# Shaping a minibinder for a ricin B-like lectin

The target, a ricin B-like lectin from Hexamita inflata: MFRIIHTKSGLCLKPLSHDLNSKFALFEVTGSDDELYSTNDTHFIHERSKLVVSVNKMKELELHGFKKYNPKQKWTVEGDYIVNSFFDENIQENMVVCANGGNEQEKFRIQQC

The starting binder, 73 residues long: SPAASRRARLRAKFLRAYRRYQRQGGNNAAPLQLLLALLELAENEDDFDDDDFDEEELVRFFRRNRRFRQRQQ

Predicted structure:
Amino acid sequence: MFRIIHTKSGLCLKPLSHDLNSKFALFEVTGSDDELYSTNDTHFIHERSKLVVSVNKMKELELHGFKKYNPKQKWTVEGDYIVNSFFDENIQENMVVCANGGNEQEKFRIQQC
Amino acid sequence: SPAASRRARLRAKFLRAYRRYQRQGGNNAAPLQLLLALLELAENEDDFDDDDFDEEELVRFFRRNRRFRQRQQ
């Protein structure tokens, strides 16, 4: 299991609630289990809710139900960037995906627990 | 069945988006073939929802998918 850490701030990616279509934000690490994720190689599974990190039509990060073949829920870690397989865009500090700009604010890392 | 109708609507949407991509000068069918194969493999009617994709997003997907651009040579 792991946290997803915004490198510049040290804050962790966490859903605002444990429900479908919950948005995400960055929070201080507290050790709570709603900060924890697992992976099946392509999806980030939020452990508390068992929902997955996905992206809506506005390119905002959202919790969605697991869909094995839906590329909007598939992610690749490419160096310091977490890239959505459908949009070919990486997670930004404001909780959307956008074309890679190479900025420090776009950098995320996987923190194993 | 409702699931068969959903698949037919998604297939039609994928094909319409591909035709739009072709009209914009695109000629790479591999991303379309992938989406159609994934749709065929979907065992759960919720694996692909009609609301998960719109035509403009699909056109961008056909244009931008790095995995398939190498095959245009």

The site combines two aromatic target residues, Y69 and F86, with P71 and several lysines. At the start, the binder's second helix rests on Y69, its third helix rests on F86, and the acidic loop between them reaches both. All structures and binding outcomes here come from computation, and none from measurement. Each variant is compared with the working design, the best one so far.

## The acidic loop and the third helix

Binder F53 lies against target P71 and F86. After F53L, does predicted binding go down?

Yes, sharply, and the model finds no reliable placement for the binder. Leucine is hydrophobic too, so the ring's size or flat face probably matters.

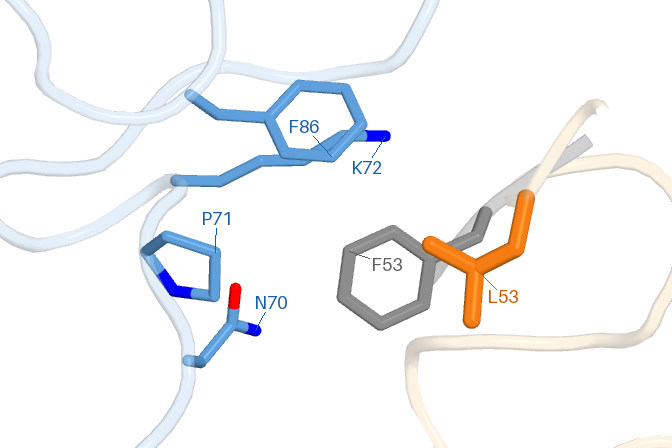
F53L beside target N70, P71, K72 and F86, with the old side chain gray, the new one orange and target residues blue. Each close-up shows one of several predicted models, with close polar atoms joined by dashes; the text counts only contacts that most of the models share.

Binder E57 pairs with target K72 and touches F86, while binder R69 grazes target D88. Do E57A and R69F together tighten or loosen the modelled complex?

They loosen it, leaving the pose uncertain. The lost salt bridge is a plausible cause, but the swaps cannot be judged separately.

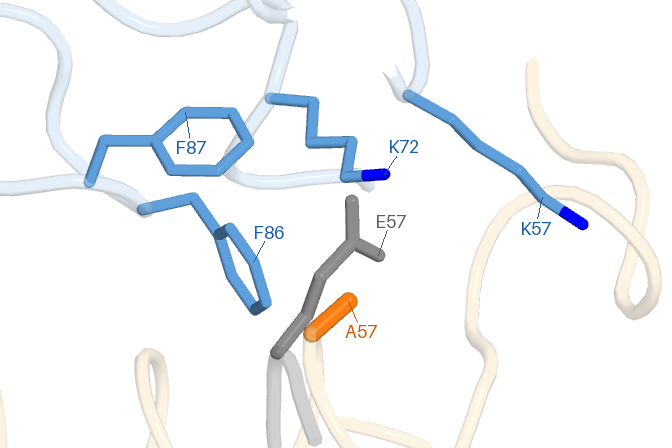
E57A overlaid on the earlier pose, with target K57, K72, F86 and F87.

Binder D47 leans on target Y69. Does D47Y leave predicted affinity intact?

No, affinity drops, and no convincing pose emerges. A small acid may suit this lysine-rich surface better than a bulky ring.

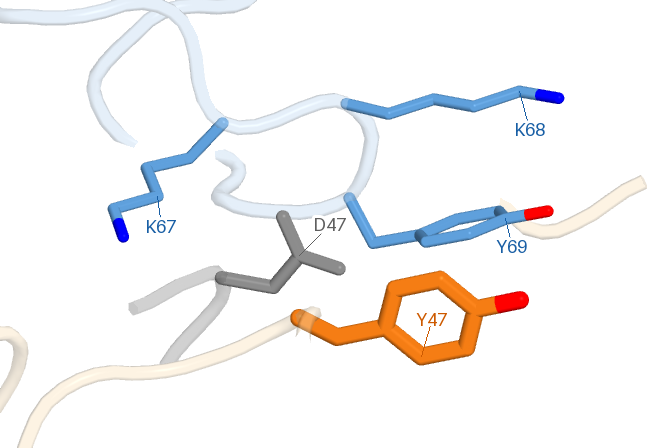
D47Y with target K67, K68 and Y69.

Binder D52 makes a salt bridge with target K67, a hydrogen bond to N70 and a backbone hydrogen bond to K72. Does predicted binding fall after D52N?

Yes, steeply, and the binder has no dependable pose. Asparagine keeps the shape but lacks the charge, suggesting that this arrangement relies on attraction to target K67.

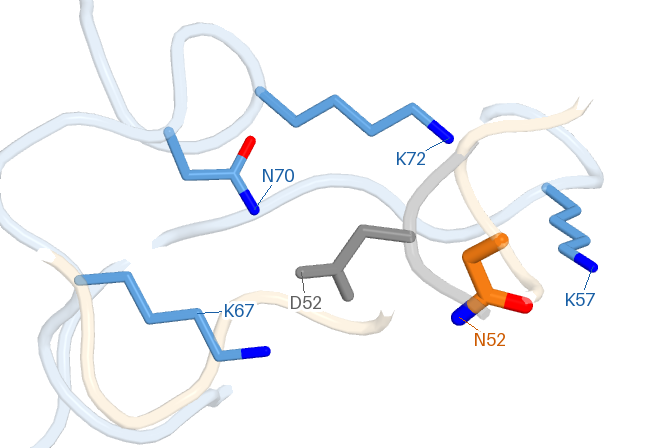
D52N overlaid on the earlier pose, with target K57, K67, N70 and K72.

Binder F61, in the third helix, meets target F86. In the model, does F61Y tighten or loosen the complex?

It tightens it, and F61Y enters the working design. Tyrosine preserves the ring contact, and binder R67 gains a hydrogen bond to target T76. The contacts show no direct role for the added hydroxyl.

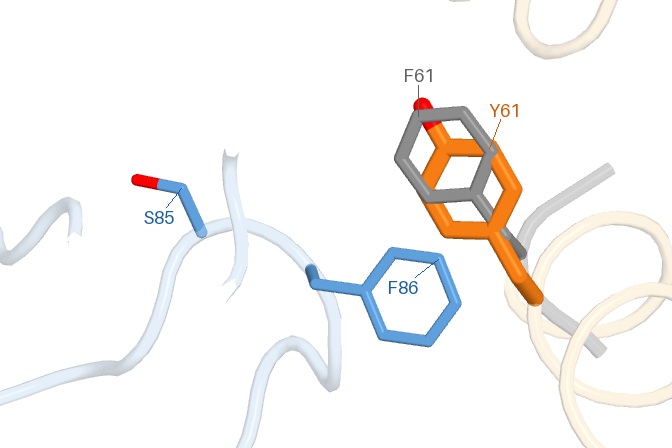
F61Y with target S85 and F86.

Binder E57 still pairs with target K72 and rests on F86. Does E57L leave predicted affinity intact?

No, it plunges, and the binder's placement becomes unclear. Leucine could offer hydrophobic contact but no salt bridge, which points to a need for the acid.

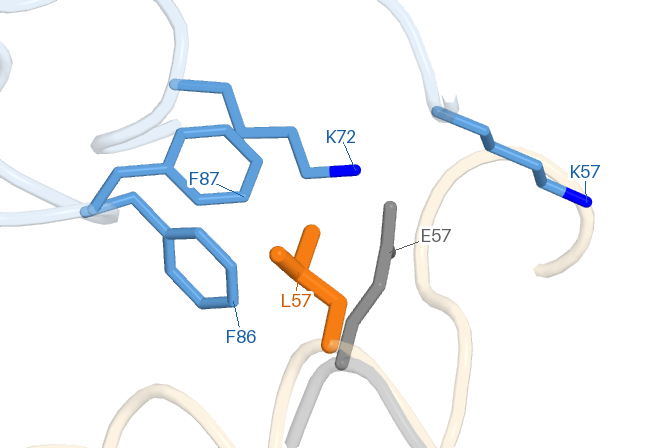
E57L overlaid on the earlier pose, with target K57, K72, F86 and F87.

## Around target Y69 and F86

Binder L41 touches target Y69, and binder Y61 touches target F86. After L41F and Y61W, does predicted binding go down?

Yes, a long way. W61 stays on target F86, but F41 finds no lasting partner, and the binder shifts, shedding loop contacts. The larger side chains may fit poorly, though neither can be blamed alone.

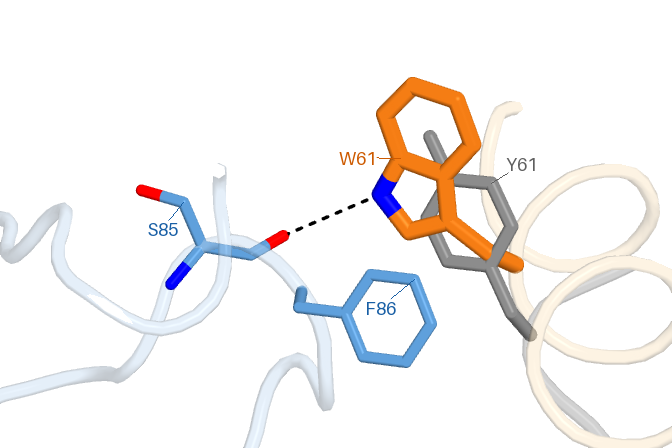
Y61W with target S85 and F86.

Binder R64 forms a salt bridge with target E89 but sits near the positive target K59. Does R64S tighten or loosen the modelled complex?

Neither: it fares about the same, and R64 stays. Serine only brushes target D88. Losing an attraction and a repulsion together may roughly cancel out.

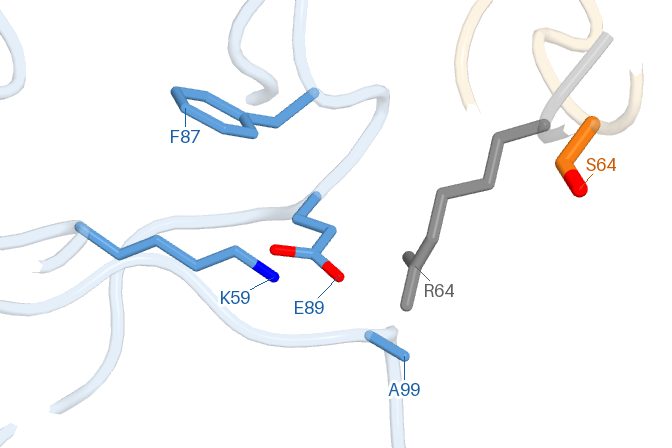
R64S with target K59, F87, E89 and A99.

Binder D47 now nestles along target K67 to N70 through several hydrogen bonds, while binder E57 holds target K72 and F86. Do D47N and E57F preserve predicted affinity?

No, it drops heavily, with no trustworthy pose. Removing two negative charges beside target lysines is a likely cause, although each swap's share is unknown.

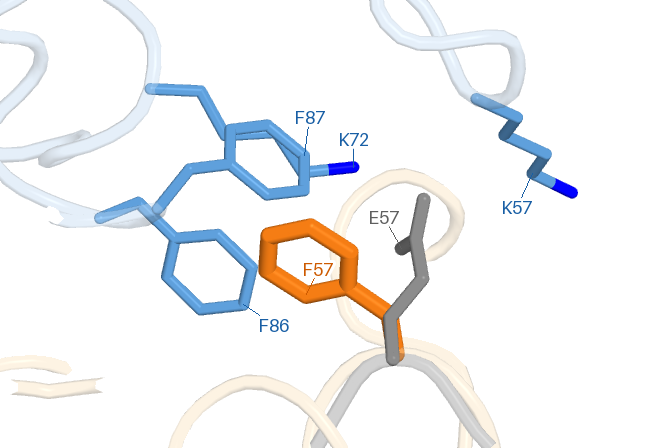
E57F overlaid on the earlier pose, with target K57, K72, F86 and F87.

Binder Y61 sits on target F86, and binder R67 bonds with target T76, E78 and D88. Does predicted binding decline after Y61W and R67N?

Yes, it declines. W61 reaches target P71 as well as F86, but N67 has no stable contact, and the shifted pose separates binder D52 from target K67. Either the added bulk or the lost arginine salt bridges could be responsible.

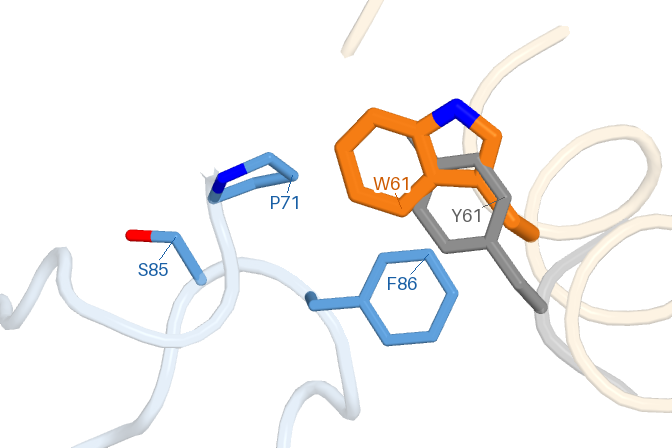
Y61W with target P71, S85 and F86.

Binder F53 fits against target P71, K72 and F86. Does F53W tighten or loosen the computed complex?

It loosens it. Tryptophan keeps those partners, but binder D52 loses its hydrogen bond to target N70. With leucine also disfavored, this spot seems sized for phenylalanine.

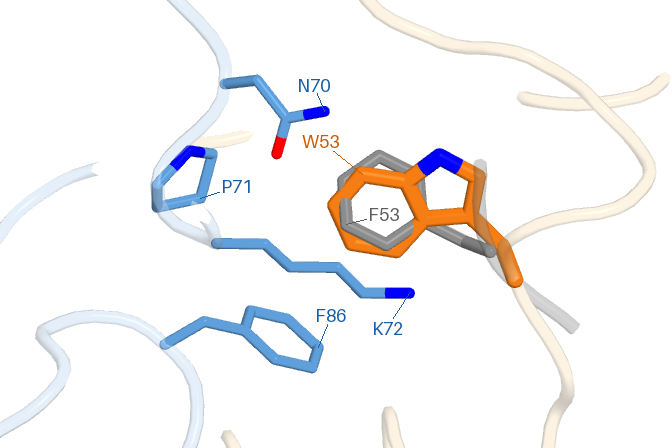
F53W with target N70, P71, K72 and F86.

Binder F48, in the loop, presses on target Y69. Does F48E leave predicted affinity unchanged?

No, affinity actually increases, and F48E is carried forward. E48 has no persistent contact, but the binder moves, bringing its L34 and A37 onto target Y69 and its L35 onto target P71. Binder D52 releases target K67 and N70. The gain may come from the second helix engaging more fully.

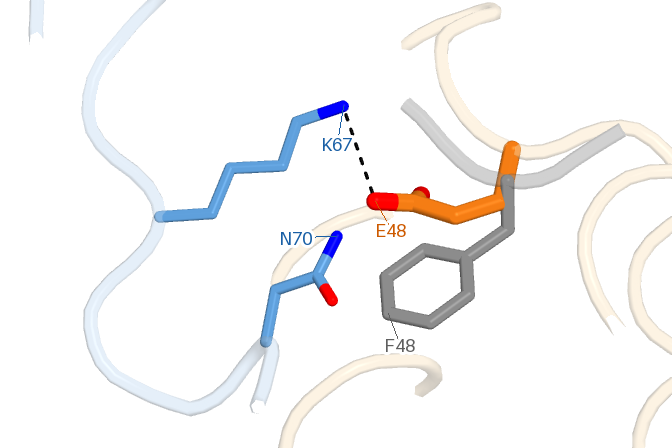
F48E with target K67 and N70, the old binder overlaid on the new pose.

## The helix faces and the tail

Binder L58, in the third helix, lies against target F86. After L58M, does predicted binding go down?

Yes, greatly. Methionine only skims target F86, and the second helix's contacts rearrange as the pose shifts. Branched leucine probably supports that ring better than a flexible chain does.

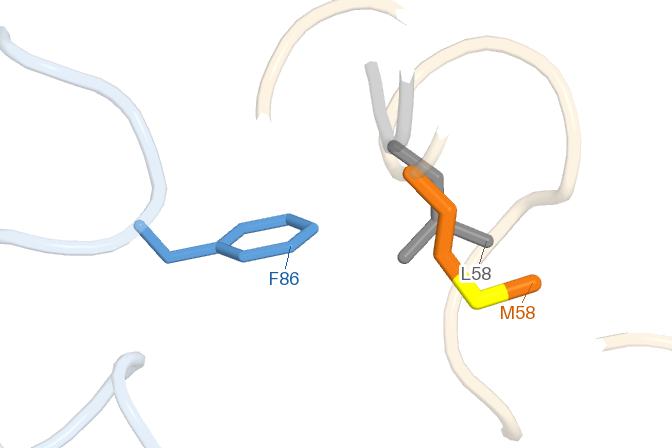
L58M with target F86.

Binder E57 now rests on target F86 and F87. In the model, does E57R tighten or loosen the complex?

It loosens it severely, leaving no credible pose. Even without a salt bridge to lose, reversing the charge near target lysines is probably unfavorable.

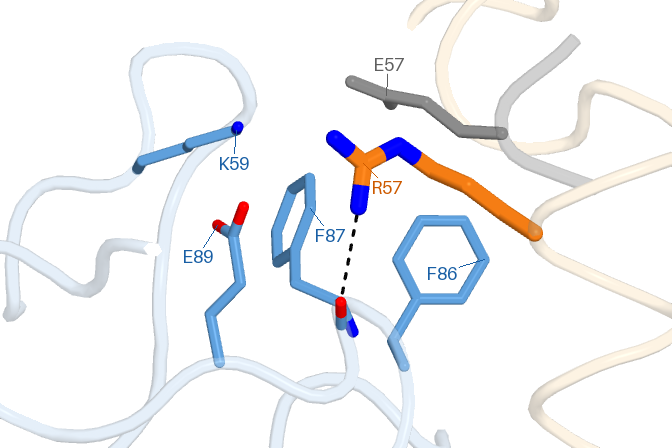
E57R with target K59, F86, F87 and E89.

Binder L34 and A37, in the second helix, both touch target Y69. Do L34A and A37E leave predicted affinity as it is?

No, it rises, and both swaps join the working design. A34 loses steady contact, while E37 keeps target Y69 and adds a salt bridge to K74. The binder resettles with its L38 on target P71 and its E40 on target Y69. The new charge pair plausibly helps, but neither swap is tested alone.

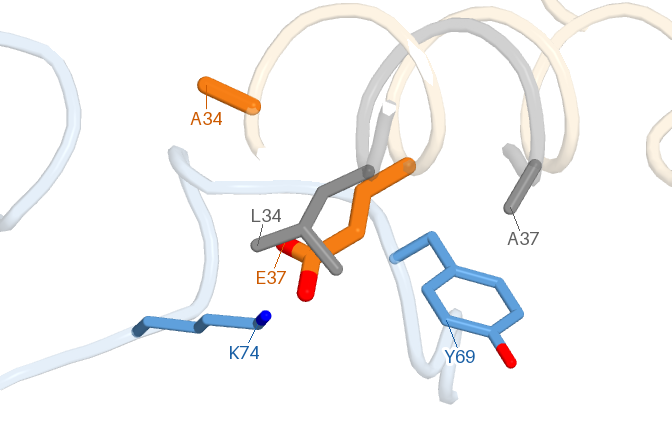
A37E and L34A with target Y69 and K74.

Binder Q70, in the tail, has no regular partner on the target. Does predicted binding fall after Q70R?

No, it stays about level, and Q70 is retained. Arginine finds no partner either, which fits the lack of change.

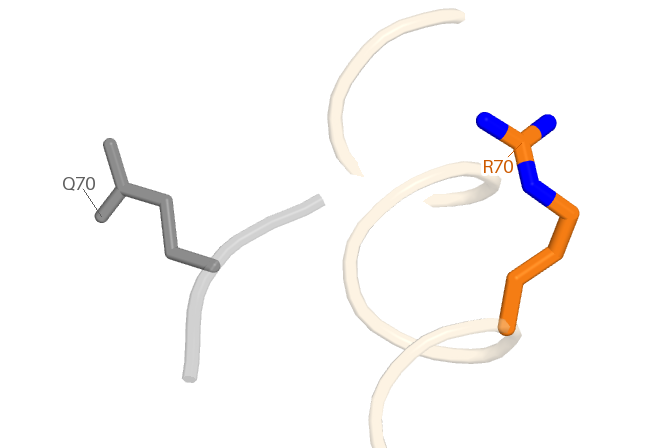
Q70R, the old binder overlaid on the new pose, with no target residue near enough to draw.

At that same unengaged glutamine, does Q70E tighten or loosen the modelled complex?

It loosens it dramatically. E70 also makes no lasting contact, yet the pose shifts and binder E37 loses its salt bridge to target K74. Local contacts do not explain this distant effect.

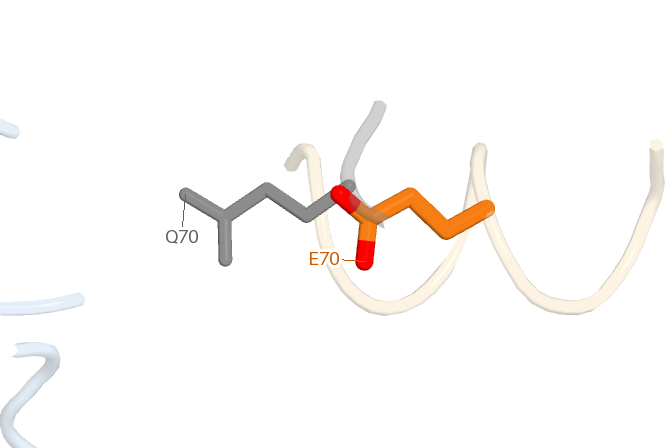
Q70E, the old binder overlaid on the new pose, with no target residue near enough to draw.

Binder L41 now touches target K67, Y69 and N70. Does L41I leave predicted affinity intact?

No, it drops. Isoleucine keeps target Y69 and N70 but misses K67, and the shifted binder loses the salt bridges made by its E37 and D47. Branching closer to the backbone may spoil the fit.

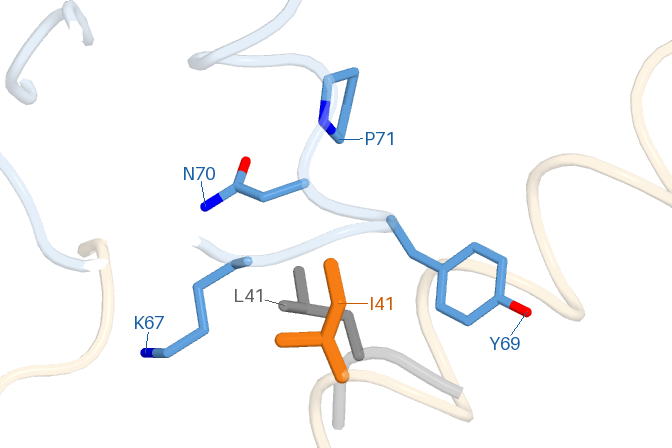
L41I with target K67, Y69, N70 and P71.

## The whole interface

The best design carries L34A, A37E, F48E and F61Y. Its interface is confidently modelled, and it is predicted to bind far better than the start.

Its sequence: SPAASRRARLRAKFLRAYRRYQRQGGNNAAPLQALLELLELAENEDDEDDDDFDEEELVRYFRRNRRFRQRQQ

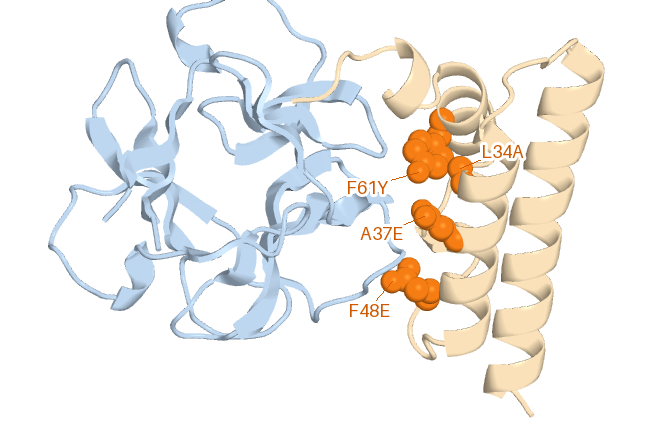
The final complex, with the target pale blue, the binder pale orange and side chains changed from the start as orange spheres.

What does this target want from a binder?

The predictions favor a closely fitted hydrophobic cluster around target F86: phenylalanine at binder position 53, leucine at 58 and tyrosine at 61. On the second helix, leucines at 38 and 41 cover target P71 and Y69.

They also favor acids facing the lysines. In the final model, binder E37 pairs with target K74, and binder D47 and E48 pair with target K67. Every variant that removes the acid at binder position 47, 52 or 57 fares worse, whereas binder R64 tolerates serine.

The predictions argue against tryptophan at binder position 53, and possibly at 61, where it appears only alongside other swaps. They also disfavor glutamate at 70 and even mild replacements for the leucines at 41 and 58, where shape appears to matter as much as hydrophobicity.